# Fitting a minibinder to a Bacillales phage protein

An exposed strand edge offers backbone hydrogen bonds, but water can supply those too. A binder must pair with that edge while covering nearby greasy side chains and leaving polar groups with partners. That was the problem posed by this site on a phage protein from Bacillales.

Target sequence: MKTEFTYKLSPEAKWAHDVKGNAAPVYVKIALNVTEEYATTKYGIAHNILIPFVAEQTLTDESHIQPISLEEYIAETNNE

Starting binder, 83 residues: MSEERKRLLKRIRELIAEQLAYSKLLAETTDEEEKEEYAEKLEKIKRELKEVAEELASEASSKGGGALIEIHAPDFSFAFAVN

The binder's first strand ran along the target's Y27, K29 and A31, while its first helix lay against the target's W15 and H17. All structures here were computed, so every effect on binding is a prediction, not a measurement. A script made each variant from the incumbent, the best design so far.

## 1. I69->E + E70->D

The binder's I69 rested on the target's F53 and Q57, while E70 formed a backbone hydrogen bond and a salt bridge with the target's K29. Predicted affinity was lower, and the model could not place the variant reliably. Burying a carboxylate beside an aromatic ring was probably costly, though shortening the salt-bridging side chain may have contributed.

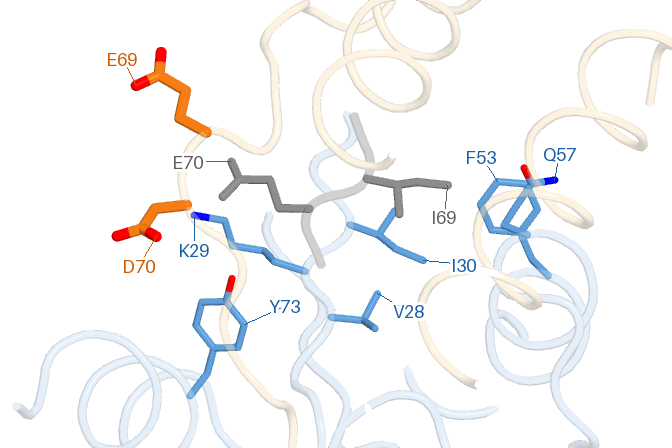
I69->E + E70->D laid onto the earlier pose near the target's K29, F53 and Q57, with old side chains gray, new ones orange and target residues blue. Each close-up shows one of several predicted models, with close polar atoms joined by dashes; the text goes by what most predictions agree on, which may be fewer bonds.

## 2. K10->H + R13->V

K10 grazed the target's L59, while R13 lay against the target's W15 and hydrogen-bonded to the backbone at A13 and L59. The pair was predicted to be harmful, leaving the binder's position uncertain. Valine cannot make arginine's side-chain hydrogen bonds, a plausible but unisolated cause.

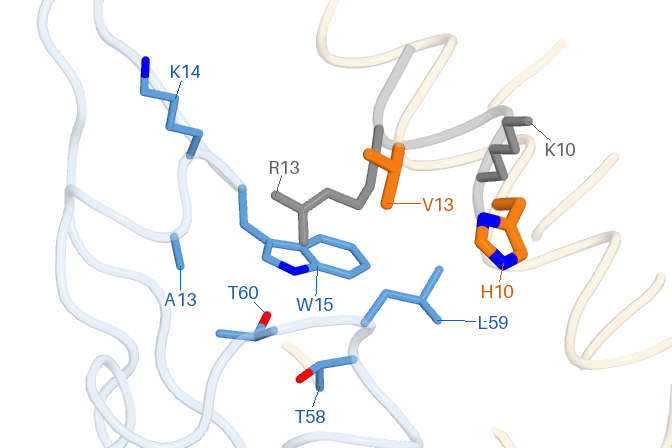
K10->H + R13->V beside the target's A13, W15 and L59.

## 3. K10->E + D75->F

K10 and D75 had only glancing contact with the target's L59 and H17, respectively. Predicted affinity hardly moved. E10 settled against L59 and F75 against the target's D18 and V19, but the binder's H72 and F76 eased off the target's Y73 and W15. Gains and losses may have cancelled.

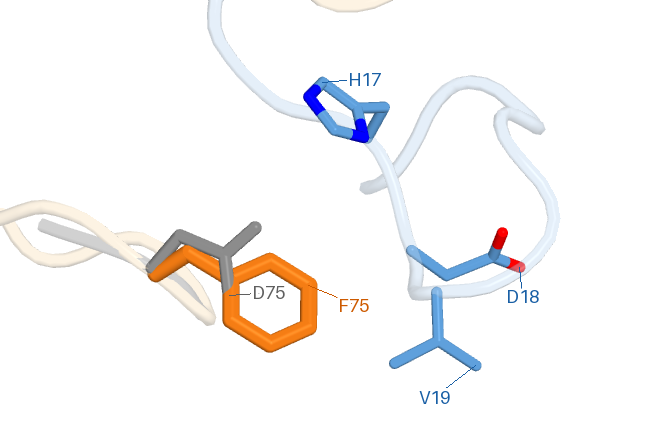
D75->F near the target's H17, D18 and V19.

## 4. S23->A

S23, on the first helix, brushed the target's H17. Removing its hydroxyl was predicted to be harmless. Alanine only skimmed the target's H17 and G21, suggesting that the hydroxyl had contributed little.

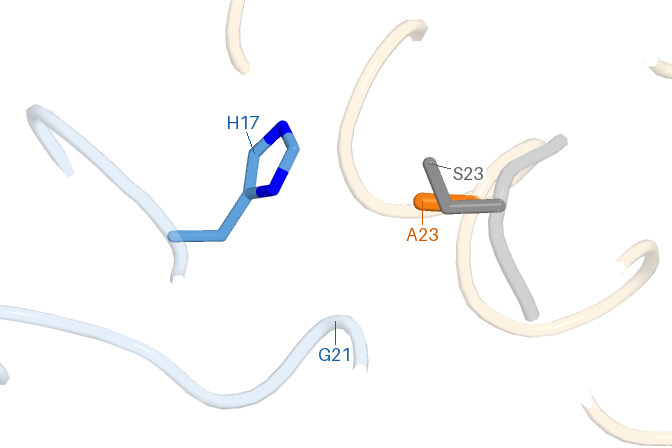
S23->A beside the target's H17 and G21.

## 5. H72->F

H72 paired with the backbone of the target's Y27, hydrogen-bonded to its Y73, and leaned on both Y73 and T77. The modelled interaction stayed about as strong. Phenylalanine kept the backbone pairing and the T77 contact, so the lost bond to Y73 appeared dispensable.

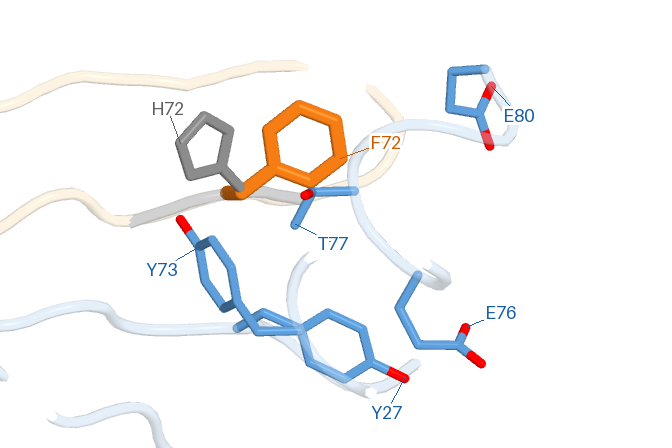
H72->F among the target's Y27, Y73 and T77.

## 6. K6->R

K6 just reached the target's L59. By the model, the variant was about as likely to bind. Arginine made similarly faint contact, as might be expected when one long cation replaces another at the rim.

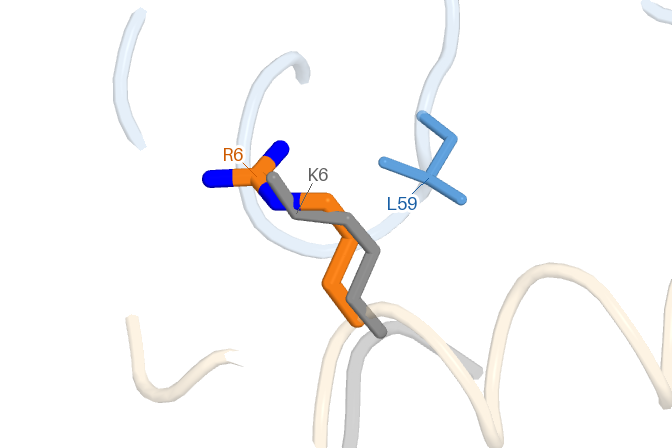
K6->R next to the target's L59.

## 7. K24->Y + E70->R

K24 skimmed the target's G21, and E70 held the salt bridge to the target's K29. The pair was predicted to be harmless. Y24 found no lasting partner, while R70 kept the backbone bond and reached the target's E80. Either the salt bridge mattered little or the new contact compensated.

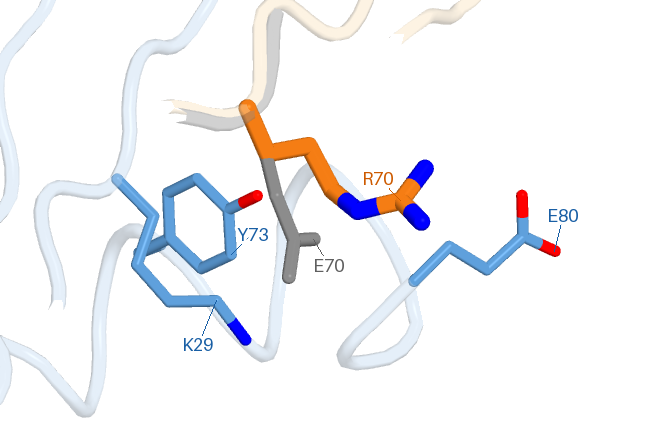
E70->R near the target's K29, Y73 and E80.

## 8. A67->V + L68->V

A67 touched the target's L32, and L68 paired with the backbone of the target's A31. Predicted affinity was essentially unchanged. V67 additionally reached the target's F53, and V68 kept the pairing. Valine favors strands, which may explain the tolerance.

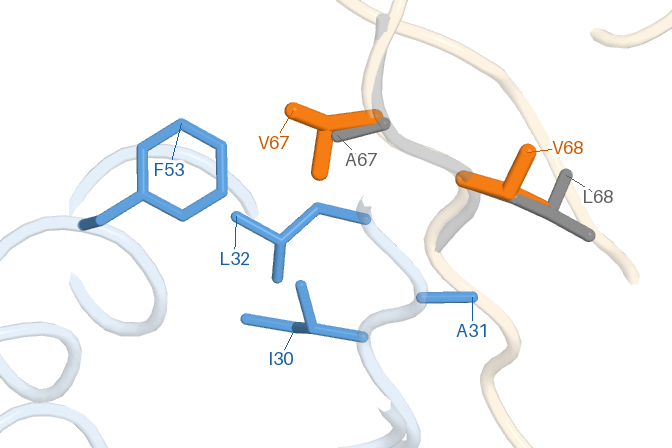
A67->V + L68->V along the target's A31, L32 and F53.

## 9. F80->R

F80, on the binder's second strand, made only marginal contact with the target's Q57. The variant was less likely to bind, by the model, and had no dependable placement. So faint a contact does not explain this; the ring may have supported the binder's own core.

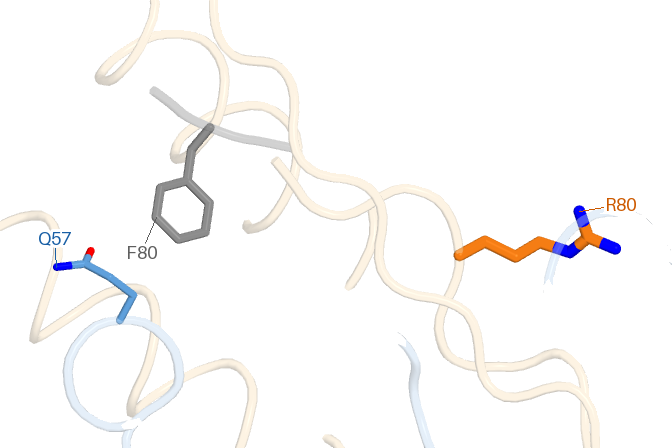
F80->R laid onto the earlier pose beside the target's Q57.

## 10. R13->D + H72->F

R13 bridged the target's A13, W15 and L59, while H72 contacted its Y27, Y73 and T77. This variant was expected to be a weaker binder, and its docking was unresolved. Because H72->F alone had been neutral, suspicion fell on aspartate, which lacks arginine's reach and hydrogen-bond donors.

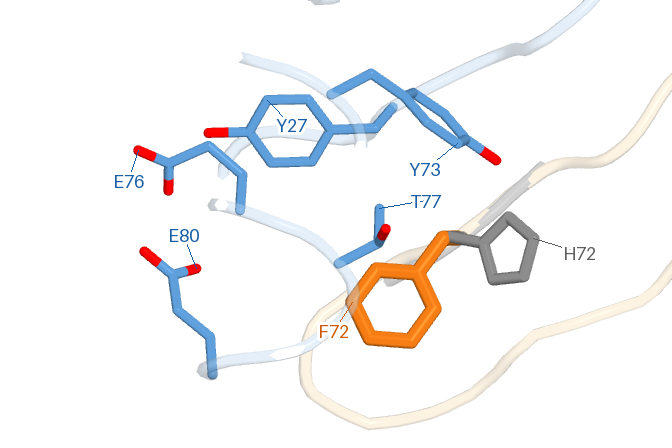
H72->F near the target's Y27, Y73 and T77.

## 11. S23->D + I69->R

S23 lay at the fringe of the target's H17, and I69 covered its F53 and Q57. The modelled interaction got weaker, with no trustworthy arrangement emerging. As in variant 1, a charge at binder position 69 was a likely culprit, although D23 could share the blame.

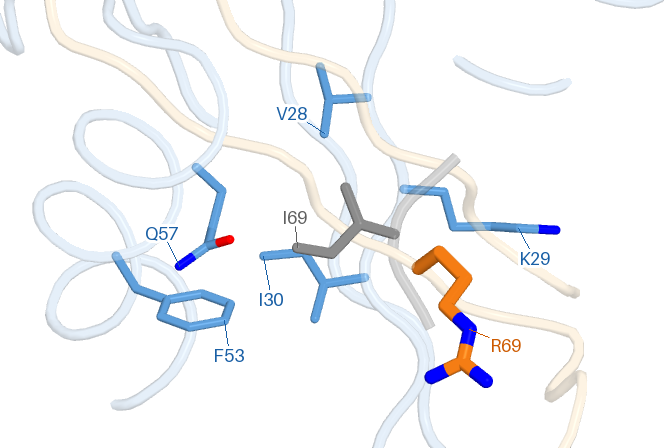
I69->R laid onto the earlier pose by the target's I30, F53 and Q57.

## 12. Q19->S + I69->V

Q19 lay against the target's H17 and hydrogen-bonded to it; I69 sat on the target's F53 and Q57. Predicted affinity was higher, and this variant became the incumbent.

S19 had no stable contact, but V69 kept isoleucine's partners and added the target's I30, while the binder's I71 met the target's V28. Smaller side chains may have let the strand sit closer, though neither mutation was tested alone.

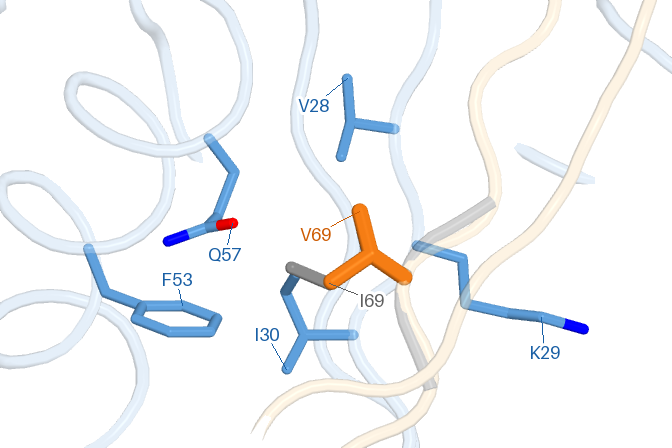
I69->V among the target's I30, F53 and Q57.

## 13. L20->G

L20 pressed its side chain against the target's H17. Removing that side chain was predicted to be helpful, and the mutation was carried forward.

G20 made a backbone hydrogen bond to H17, and the binder's S19 now nestled against that histidine too, although I71 lost touch with the target's W15. Glycine usually destabilizes a helix, but here a closer approach may have outweighed that cost.

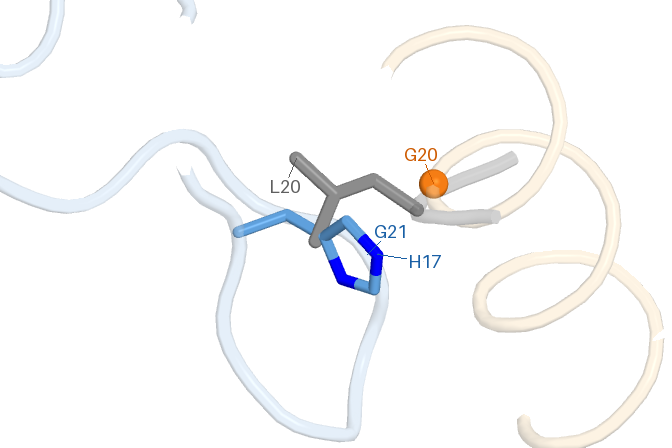
L20->G by the target's H17 and G21, with the old binder laid onto the new pose.

## 14. S19->V + L68->W

By now S19 hydrogen-bonded to the target's H17, and L68 still paired with the backbone of its A31. The variant was expected to be a much weaker binder.

W68 added side-chain contact with A31, but the binder shifted: its V19 met the target's W15, while its I12 and R13 left that ring. Either the lost hydroxyl or tryptophan's bulk could have unseated the helix.

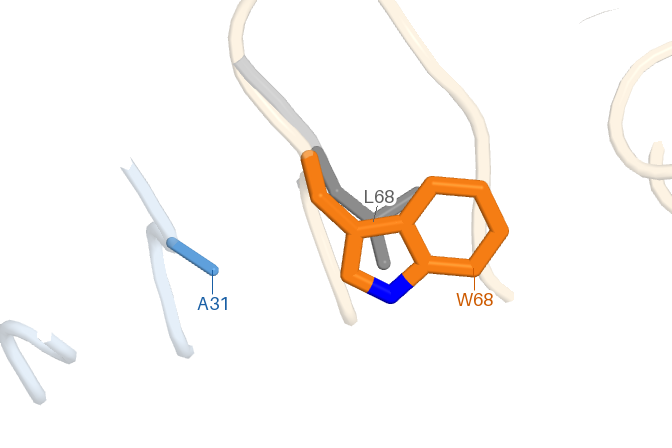
L68->W beside the target's A31.

## 15. S23->A + K44->E

S23 skirted the target's loop from H17 to G21, and K44, on the second helix, had no regular partner. The modelled interaction was about the same. A23 stayed peripheral and E44 remained unengaged, so the charge reversal was probably too remote to matter.

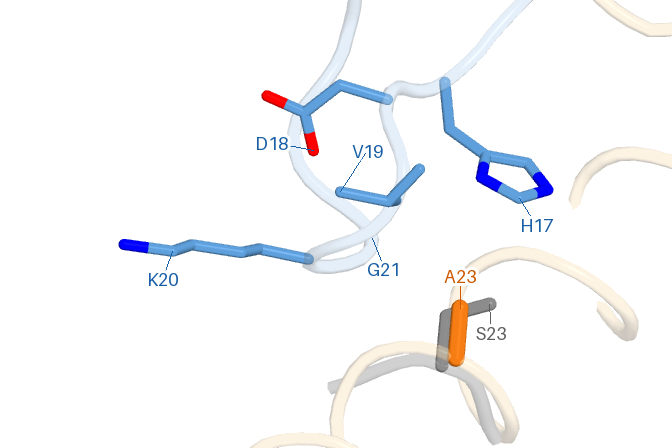
S23->A along the target's loop from H17 to G21.

## 16. K6->R + A73->G

K6 now rested on the target's L59, while the binder's loop residue A73 grazed the target's A16 and V26. The modelled interaction got stronger, making this the incumbent.

R6 stayed on L59 and G73 remained marginal. Elsewhere, the binder's R13, A67 and I71 gained contacts with the target's A13 backbone, F53 and W15, respectively. Glycine may have relaxed the turn, but K6->R had been neutral only in an earlier design, so the credit remained uncertain.

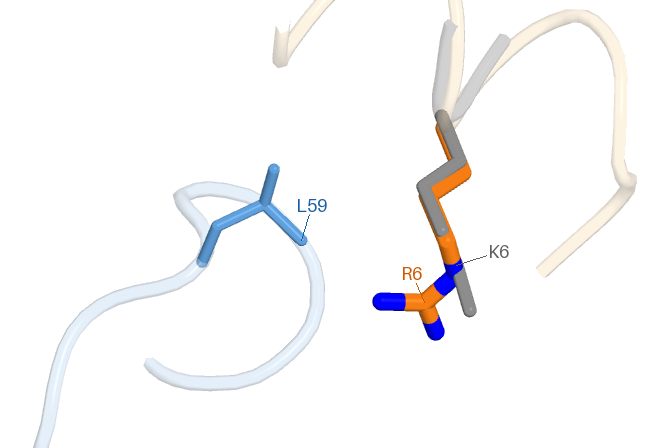
K6->R against the target's L59.

## 17. V69->F

V69 fitted among the target's I30, F53 and Q57. Predicted affinity was far lower with phenylalanine.

The ring additionally reached the target's V28, V54 and T58, yet the binder's M1 lost its hold on the target's E56 and L59, and A67 left F53. An oversized side chain probably wedged the neighboring surfaces apart, showing that extra contacts need not mean a better fit.

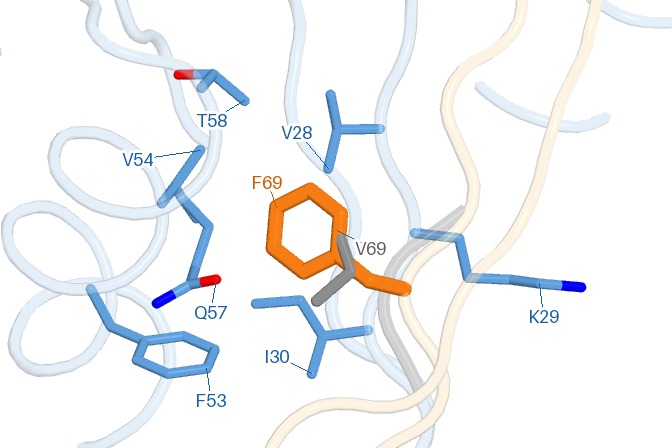
V69->F among the target's V28, I30, F53, V54, Q57 and T58.

## 18. S23->A

S23 still bordered the target's loop from H17 to G21. Alanine was again predicted to be harmless. It made the same light contacts, suggesting that either small residue would serve.

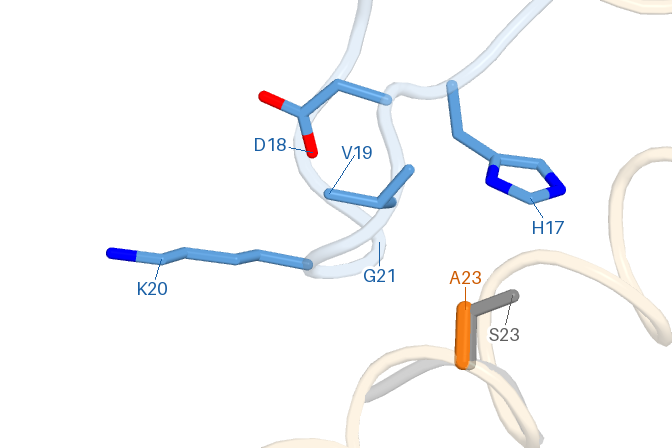
S23->A facing the target's residues H17 to G21.

## 19. K24->R

K24 lightly touched the target's K20 and G21. The variant was no more or less likely to bind, by the model. Arginine hydrogen-bonded to the target's N22 and G21 backbone, but such exposed bonds may merely have replaced bonds to water.

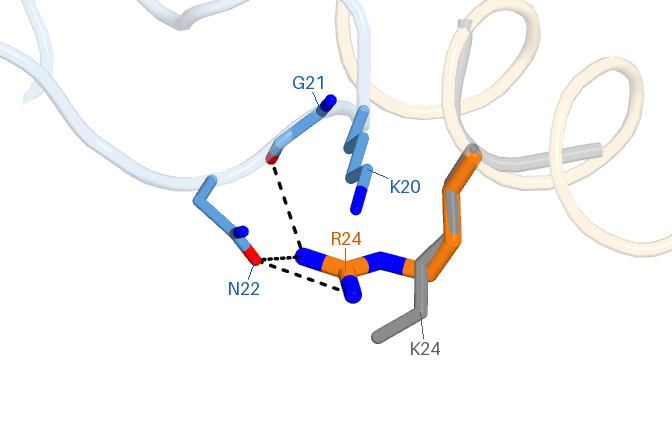
K24->R near the target's K20, G21 and N22.

## The resulting design

The best design was variant 16, carrying K6->R + Q19->S + L20->G + I69->V + A73->G. It was expected to be a far stronger binder than the start, and its interface was modelled with confidence.

Final binder: MSEERRRLLKRIRELIAESGAYSKLLAETTDEEEKEEYAEKLEKIKRELKEVAEELASEASSKGGGALVEIHGPDFSFAFAVN

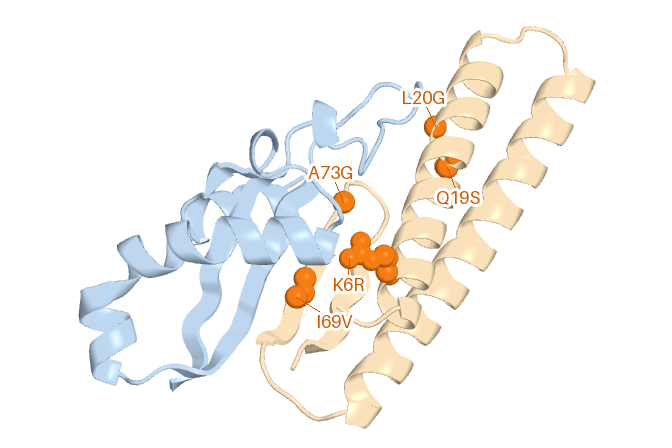
The final complex, with the target pale blue, the binder pale orange and side chains that differ from the start shown as orange spheres.

## What this target wants

The predictions favored a strand whose positions 68, 70 and 72 paired with the backbone at the target's A31, K29 and Y27, with some freedom in their side chains. Binder position 69 needed a compact hydrophobe, such as valine, against the target's I30, F53 and Q57.

The target's W15 was best surrounded by the binder's I12, I16, I71, F76 and F78, with R13 covering the ring and bonding to nearby target backbone. At the target's H17, the model preferred a close approach, with a small polar serine at binder position 19 and glycine at 20. The binder's M1, R6 and L9 covered the target's L59, and glycine suited the binder's turn at 73.

The predictions argued against charge or a large ring at binder position 69, replacing R13, putting arginine at 80, and combining valine at 19 with tryptophan at 68. Added contacts at the rim brought little predicted gain; the model favored a snug central fit.